User: How can a nanobody grip a helix crowded with charged side chains, which water already solvates well? The site is on V-type ATP synthase subunit F.

The target sequence: MSVAVIGDQTFVTGFELIGAKGFRVREAEEARKVLAELIASERYRLIILPERFTAATAEIRMQVLREGRVWPVFAIVPDLTKIKGKRLDELKSNISFAIGAKLYEE

The starting nanobody: EVQLVESGGGLVQPGGSLRLSCVGSGRIIRYYNLGWYRQAPGQEPEFLARITVIDRIDYADSVKGRFTISRDLAKSTVYLQMDYLKPEDTAVYYCNAKDLLYNKEAWGQGTQVTVSS

This is the structural model for those sequences.
């Protein structure tokens, strides 16, 4: 199972705790370049992105679907830089459950 | 705009080692896939090593096990450590940066490596 996460330090660290490989970026253009390389590498089945990068990465993500590729799948997650405490823990738990449930249903 | 400057070439005996450095302007070392190529006179350019923005590393079979690519984002530098050098490694070595997303490419001016007894 190979899961990648792209984001700032706080966002990435949260998902690294549940086994994702973190890729730290400072801005949307860097996220686009990292995303393109993750897709080209064919090493990841799930790529997690913060919501603030949705628009910047949309074309790249849609190209994967247009090419008929099953992998990677993309998960867009609310930007955790505005969330603290209980909401952050809840979001991490929901993502962990969704990832675990999907992978075990195979 | 985007500049790459190689250094560290020179004359070395067979079996010796050299470390090439390539300093990049701006954010090129962070934002581009970085590679090393070489070209001997009358030969086609040869790919040697690449490190991508996600730290995936690839080597040509001809140098695997002898050459090591790495980068230092703080120094805006990519390196090629070359060990167990052979006369066949004599060439001009070029640093390259390629942007996969926009298909842009930049080259350094090259540094001469000469391996001879």
């Amino acid at each position: 199972m190979s899961v990648a996460v792209i984001g700032d330090q706080t966002f990435v660290t949260g998902f690294e705790l549940i086994g994702a490989k973190g890729f730290r970026v400072r801005e949307a253009e860097e996220a686009r370049k990292v995303l393109a390389e993750l897709i080209a590498s064919e090493r990841y089945r799930l790529i997690i992105l913060p919501e603030r990068f949705t628009a910047a990465t949309a074309e790249i993500r849609m190209q994967v679907l247009r090419e008929g590729r099953v992998w990677p799948v993309f998960a867009i997650v609310p930007d955790l830089t505005k969330i603290k405490g209980k909401r952050l823990d809840e979001l991490k738990s929901n993502i962990s459950f969704a990832i675990g449930a999907k992978l075990y249903e195979e | 705009e985007v500049q790459l400057v190689e250094s560290g070439g020179g004359l070395v005996q067979p079996g010796g080692s050299l470390r090439l450095s390539c300093v990049g302007s701006g954010r090129i070392i962070r934002y581009y896939n970085l590679g090393w190529y070489r070209q001997a006179p009358g030969q086609e350019p040869e790919f040697l090593a690449r490190i991508t923005v996600i730290d995936r590393i690839d080597y040509a079979d001809s140098v695997k096990g002898r050459f090591t690519i790495s980068r230092d984002l703080a120094k805006s530098t990519v390196y090629l450590q070359m060990d167990y050098l052979k006369p066949e490694d004599t060439a001009v070595y070029y640093c390259n940066a390629k942007d996969l997303l926009y298909n842009k490419e930049a080259w350094g001016q090259g540094t001469q490596v000469t391996v001879s007894s």

Model: It can pair with the charges, or pack against their hydrocarbon stems and the nonpolar residues nearby. Every structure and binding change here is a computed prediction, not a measurement. Numbering is sequential along each chain, rather than by an antibody scheme. Changes are always in the binder, and the residues they touch are the target's. Each candidate builds on and is compared with the incumbent, the best design so far.

User: Take Ile54Val, Leu100Phe and Leu101Phe. In CDR2, Ile54 packs against target Phe23, Val34, Glu37 and Leu38. In CDR3, Leu100 meets Ala36 and Glu37, and Leu101 meets Arg32 and Ile60. Are these worth keeping?

Model: No, predicted binding declines sharply, and no reliable pose emerges. Valine may underfill the nonpolar patch between strand and helix, or the rings may crowd the helix.

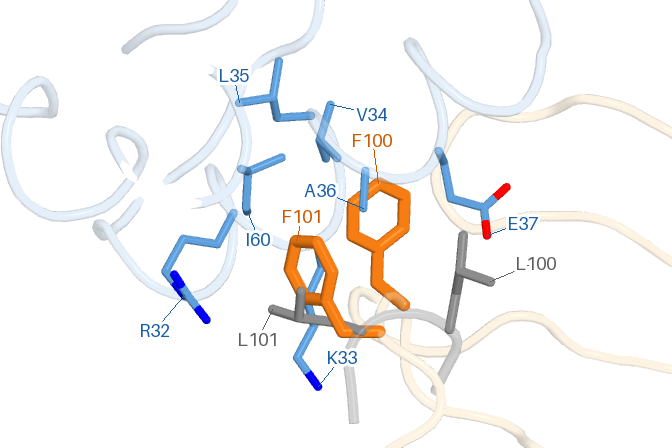
Leu100Phe and Leu101Phe overlaid on the earlier pose near Arg32, Ala36 and Glu37, with old side chains gray, new ones orange and target residues blue. Dashes in these pictures mark polar contacts in a single prediction; only those that persist from model to model count as bonds in the text.

User: Is a candidate with Tyr31Lys, Ile54Met and Leu101Tyr the better binder? In CDR1, Tyr31 hydrogen-bonds to target Glu27 and rests on Glu30 and Lys33.

Model: No, it is predicted far worse, with no dependable placement. Lysine might be repelled by target Lys33, and the other replacements may fit poorly.

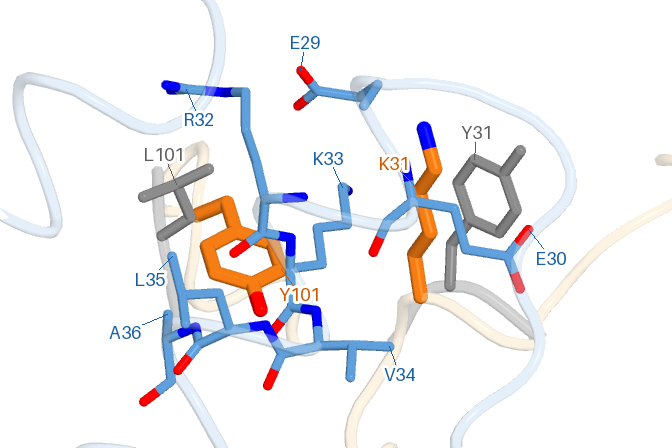
Tyr31Lys and Leu101Tyr overlaid on the earlier pose near Glu30, Arg32 and Lys33.

User: What is your estimate for Val53Ile, Arg56Ile and Asp99Glu? Val53 touches target Val34 and Glu37, Arg56 lies against Arg43, and Asp99 forms a salt bridge with Lys33.

Model: They strengthen predicted binding, making this the incumbent. Ile53 additionally reaches Lys33, Ile56 still touches Arg43, and Glu99 trades the salt bridge for packing. Binder Tyr31 gains a hydrogen bond to Glu30 and Leu101 reaches Lys33, while binder Arg27 and Arg30 lose salt bridges to Glu27 and Glu30, respectively. Fuller packing and fewer neighboring positive charges may explain the gain, though no change is isolated.

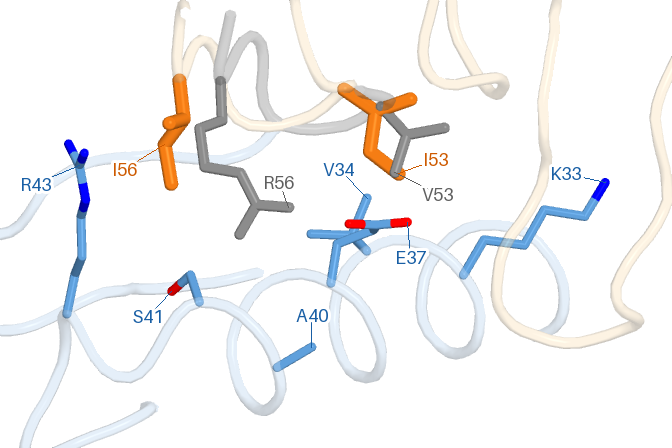
Val53Ile and Arg56Ile beside Lys33, Val34, Glu37 and Arg43.

User: Would Tyr31Ala, Asn33Ala and Leu101Phe make it worse or better? Tyr31 hydrogen-bonds to target Glu30, Asn33 does so to Glu37, and Leu101 lies on Arg32 and Lys33.

Model: Much worse, by prediction, and the pose is uncertain. Alanine side chains cannot make either hydrogen bond, which may contribute.

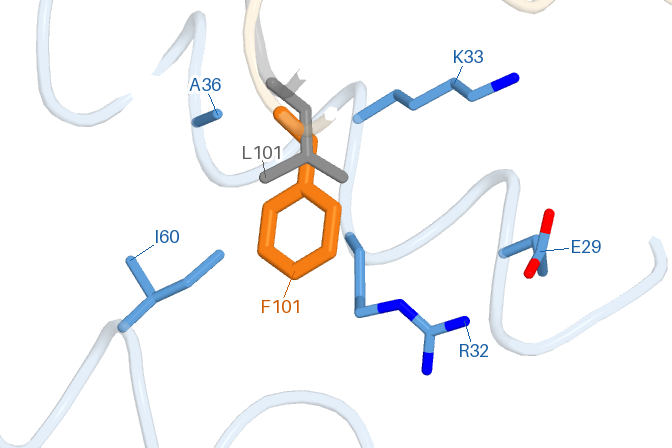
Leu101Phe near Arg32, Lys33 and Ala36.

User: Would Tyr31Met, Ile53Val and Ile54Ser improve it? Tyr31 sits on target Glu30, Ile53 on Lys33, Val34 and Glu37, and Ile54 now on Phe23, Glu37 and Leu38.

Model: Probably not; it is modelled as far worse, without a convincing pose. Shrinking both isoleucines plausibly strips away nonpolar contact, so this says little about methionine.

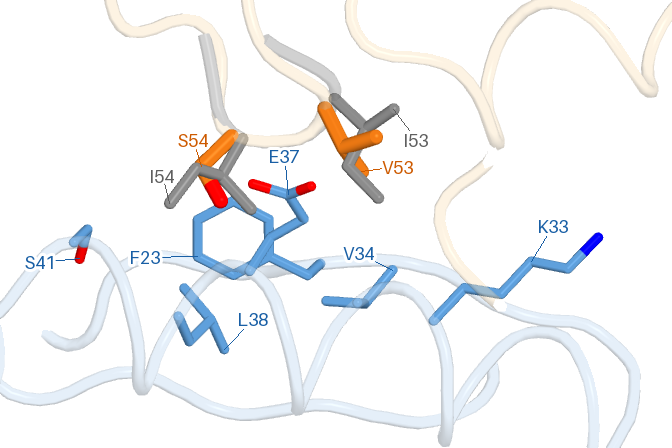
Ile53Val and Ile54Ser overlaid on the earlier pose near Phe23, Val34 and Leu38.

User: What affinity change is expected from Ile53Lys, Ile54Tyr and Asp55Glu? Beside those two packed isoleucines, Asp55 only grazes target Lys21.

Model: A large predicted decrease, with no trustworthy pose. A charge and a bulky ring probably suit that nonpolar patch poorly.

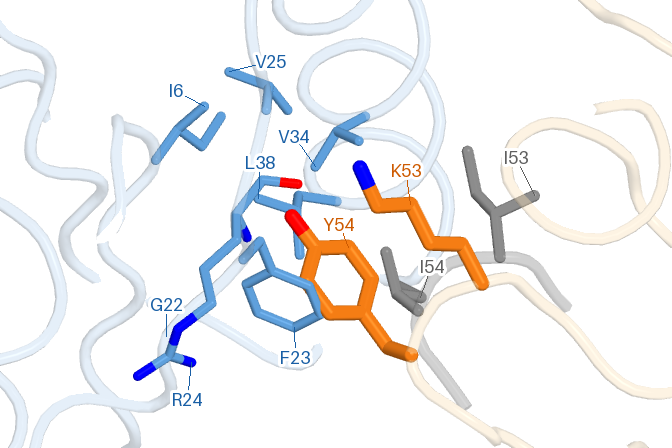
Ile53Lys and Ile54Tyr overlaid on the earlier pose near Phe23, Val34 and Leu38.

User: Are Arg30Glu, Asn33Lys and Ile54Ser worth adopting? Arg30 has no steady partner, while Asn33 and Ile54 both touch target Glu37.

Model: No, computed binding falls steeply, and the pose is unresolved. Lysine could in principle pair with Glu37 but may be too long, and serine again removes nonpolar bulk.

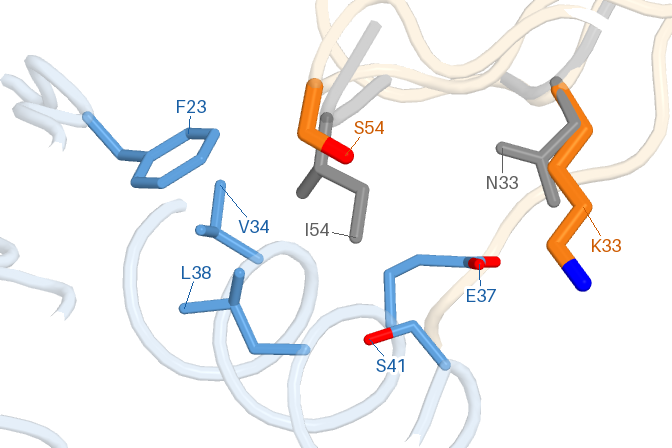
Asn33Lys and Ile54Ser overlaid on the earlier pose near Phe23, Glu37 and Leu38.

User: Does a candidate with Asn33Asp, Ile56Ser and Leu101Val bind better? The old residues touch target Glu37, Arg43, and the Arg32 and Lys33 pair, respectively.

Model: No, it is predicted much worse and cannot be placed reliably. Aspartate likely faces Glu37 with a like charge instead of a hydrogen-bond donor, while the smaller residues offer less packing.

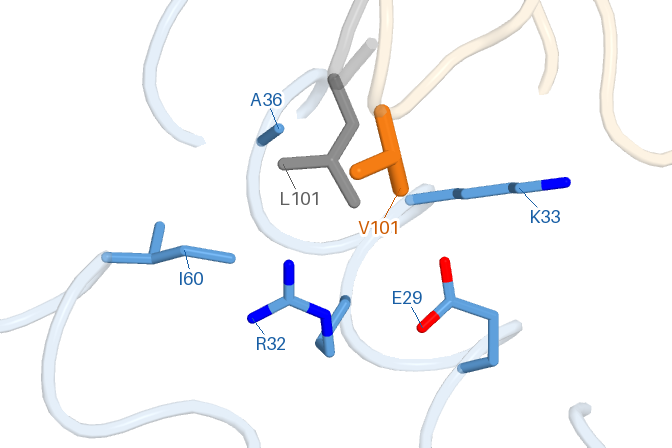
Leu101Val overlaid on the earlier pose near Arg32 and Lys33.

User: Do Arg27Gln, Leu100Tyr and Tyr102Glu strengthen, weaken or preserve binding? Arg27 now pairs with target Glu30, close to Arg26. Leu100 touches Ala36 and Glu37. Tyr102 hydrogen-bonds to Glu29 and Arg32 and packs against Glu29 and Lys33.

Model: They weaken it greatly, by this estimate. Gln27 only brushes Arg26, Tyr100 hardly reaches Glu37, and Glu102 sits near the like-charged Glu29. Lost bonds and repulsion probably outweigh a new contact between binder Ile56 and Ser41.

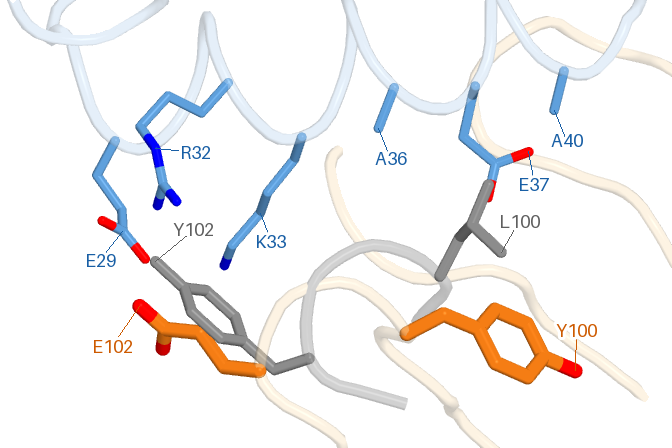
Leu100Tyr and Tyr102Glu near Glu29, Arg32 and Glu37.

User: Would Ile54Val, Glu99Ser and Tyr102Thr hurt or help? Ile54 covers the target's Phe23 patch, and Glu99 and Tyr102 both lean on Lys33.

Model: They are predicted to hurt badly, leaving no credible pose. All three side chains shrink, possibly opening gaps across the interface.

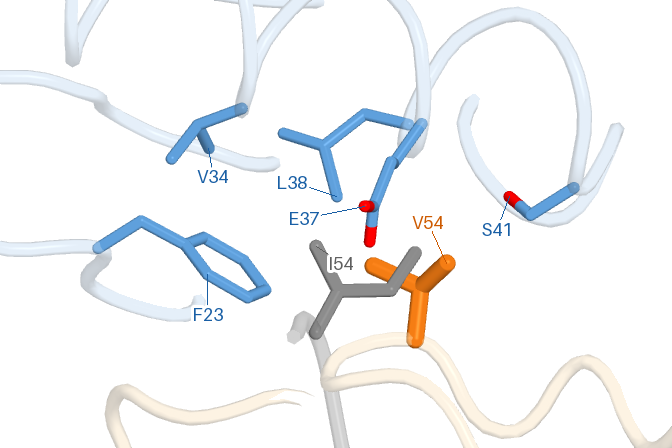
Ile54Val near Phe23, Glu37 and Leu38.

User: Would Ile56Trp, Glu99Lys and Tyr102Asn improve things? Ile56 rests on the target's loop residue Arg43, and the other two touch Lys33.

Model: Probably not; the prediction is far worse, with the placement in doubt. Lys99 may repel target Lys33, and asparagine lacks tyrosine's reach.

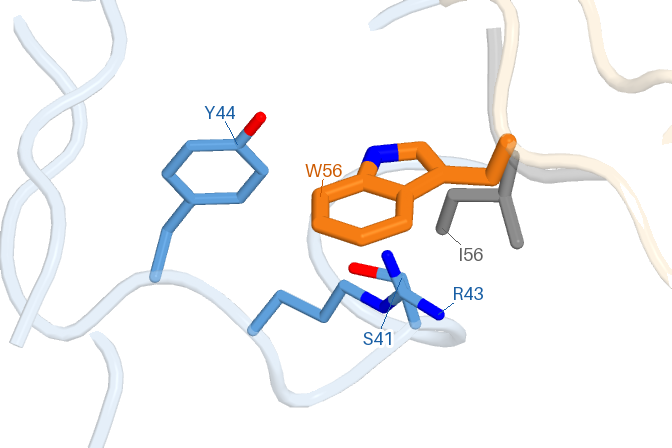
Ile56Trp overlaid on the earlier pose near Ser41, Arg43 and Tyr44.

User: What is expected from Ile54Leu, Leu101Gln and Tyr102Phe? Ile54 touches target Phe23 and Leu38, Leu101 lies along Arg32 and Lys33, and Tyr102 bonds to Glu29 and Arg32.

Model: A steep drop in predicted affinity, with no firm pose. Leucine branches differently, glutamine is polar and phenylalanine lacks the hydroxyl; any of these could matter.

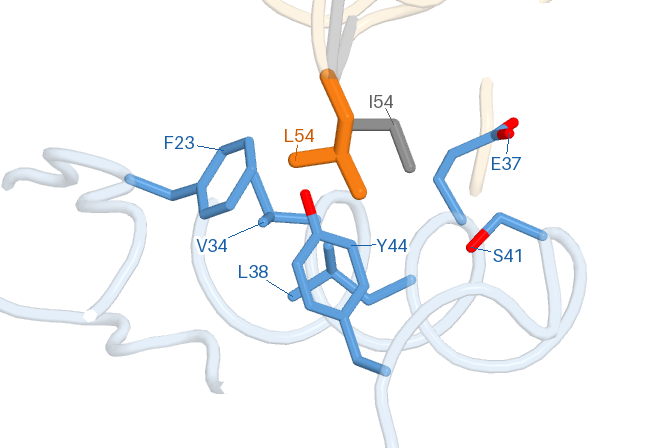
Ile54Leu overlaid on the earlier pose near Phe23, Val34 and Leu38.

User: Are Asp55Glu, Ile56Val and Tyr102Leu worth keeping? Asp55 skims target Lys21, Ile56 meets Arg43, and Tyr102 holds Glu29 and Arg32.

Model: No, modelled binding declines. Val56 still meets Arg43, but neither Glu55 nor Leu102 has a lasting partner. Losing tyrosine's hydrogen bonds and packing seems the likeliest cause.

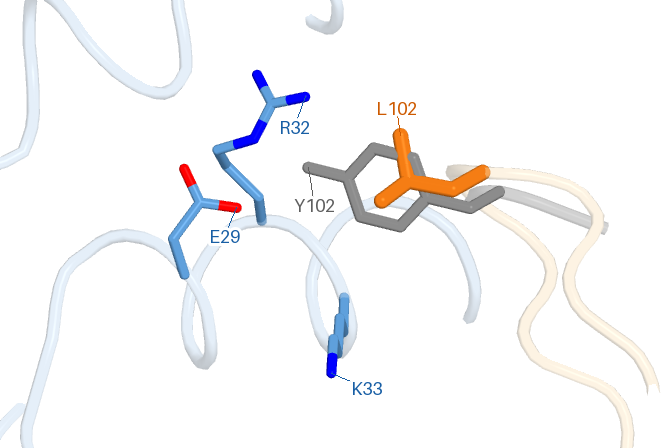
Tyr102Leu near Glu29, Arg32 and Lys33.

User: Is a candidate with Arg30His, Tyr31Met and Leu100Met the better binder? Arg30 lacks a stable contact, Tyr31 bonds to and packs on target Glu30, and Leu100 touches Ala36 and Glu37.

Model: Yes, it is predicted far better and becomes the incumbent. His30 remains unpartnered, Met31 packs against Glu30 without the hydrogen bond, and Met100 keeps Glu37 while exchanging Ala36 for Ala40. Flexible methionines may mold to the helix, but the contacts do not explain so large a gain or single out one change.

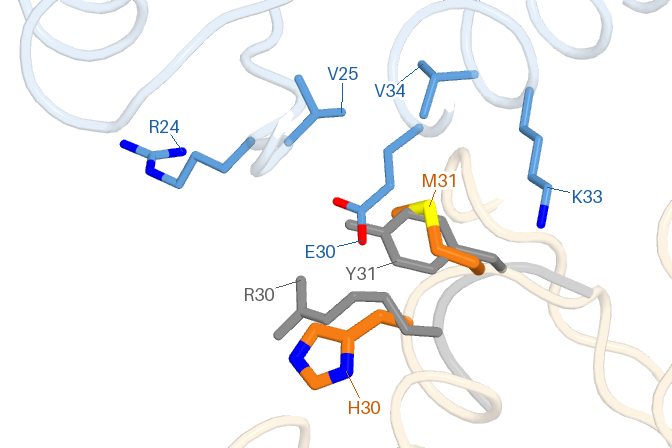
Arg30His and Tyr31Met near the target's Arg24, Glu30 and Lys33.

User: What is your estimate for Asn33Pro, Leu101Arg and Tyr102Leu? Asn33 bonds to target Glu37, while Leu101 and Tyr102 engage Arg32 and Lys33, and Tyr102 also Glu29.

Model: Predicted binding weakens greatly. None of the new residues holds a steady contact, and binder Met100 loses Glu37. Proline cannot donate a hydrogen bond, and arginine is probably unwelcome beside two positive residues.

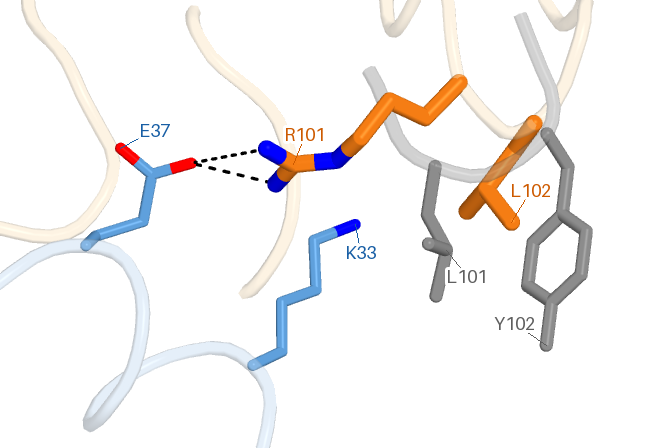
Leu101Arg and Tyr102Leu near Lys33 and Glu37, with the old binder overlaid on the new pose.

User: Would Arg27Val, Asn33Leu and Tyr102Trp make it worse or better? Arg27 packs against target Arg26 and pairs with Glu30, and the other two make their usual hydrogen bonds.

Model: Far worse, as computed, with no secure pose. Giving up the salt bridge and the donor to Glu37 probably costs binding, and tryptophan may not reproduce tyrosine's bonds.

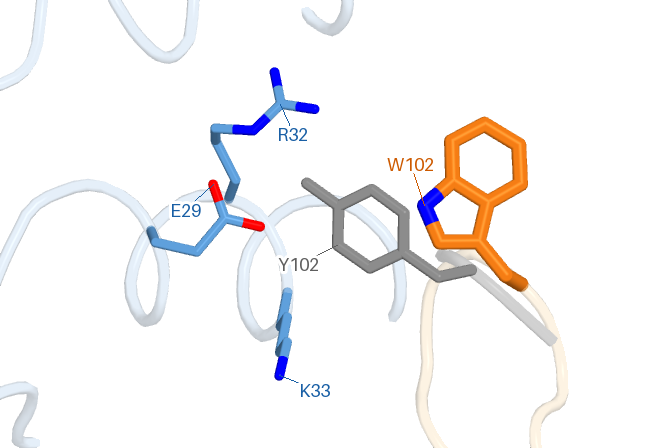
Tyr102Trp overlaid on the earlier pose near Glu29, Arg32 and Lys33.

User: Which design is best overall?

Model: The incumbent, carrying Arg30His, Tyr31Met, Val53Ile, Arg56Ile, Asp99Glu and Leu100Met. It is predicted to bind far better than the start, with moderate confidence in its interface.

Its sequence: EVQLVESGGGLVQPGGSLRLSCVGSGRIIHMYNLGWYRQAPGQEPEFLARITIIDIIDYADSVKGRFTISRDLAKSTVYLQMDYLKPEDTAVYYCNAKEMLYNKEAWGQGTQVTVSS

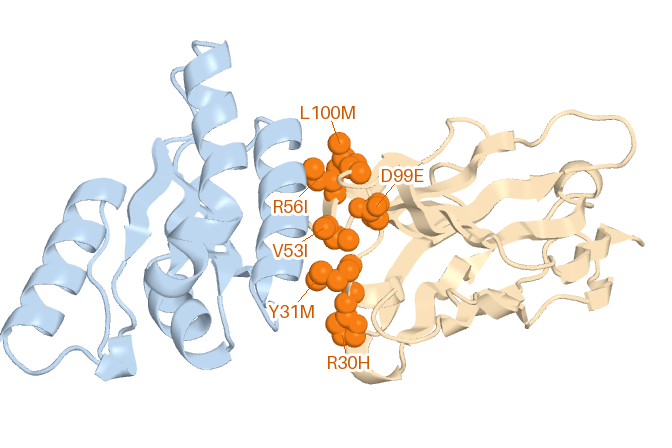
The final complex, with the target pale blue, the binder pale orange and side chains that differ from the start as orange spheres.

User: So what does this target want from a binder?

Model: The predictions favor nonpolar packing along the helix, with a few well-placed polar partners. Binder Ile53 and Ile54 cover the patch around target Phe23, Val34 and Leu38. Leu101 lies along Arg32 and Lys33, Ile56 against Arg43, and methionines at 31 and 100 against Glu30 and Glu37. For polar contacts, the predictions favor Asn33 donating to Glu37 and Tyr102 bonding to Glu29 and Arg32, with Arg27 pairing with Glu30 and Asp55 with Lys21.

They disfavor negative charge facing target Glu29 or Glu37, positive charge facing Arg32 or Lys33, and replacing binder Asn33, Ile54, Leu101 or Tyr102, even conservatively. Since changes always come in groups, each single-position preference remains an inference.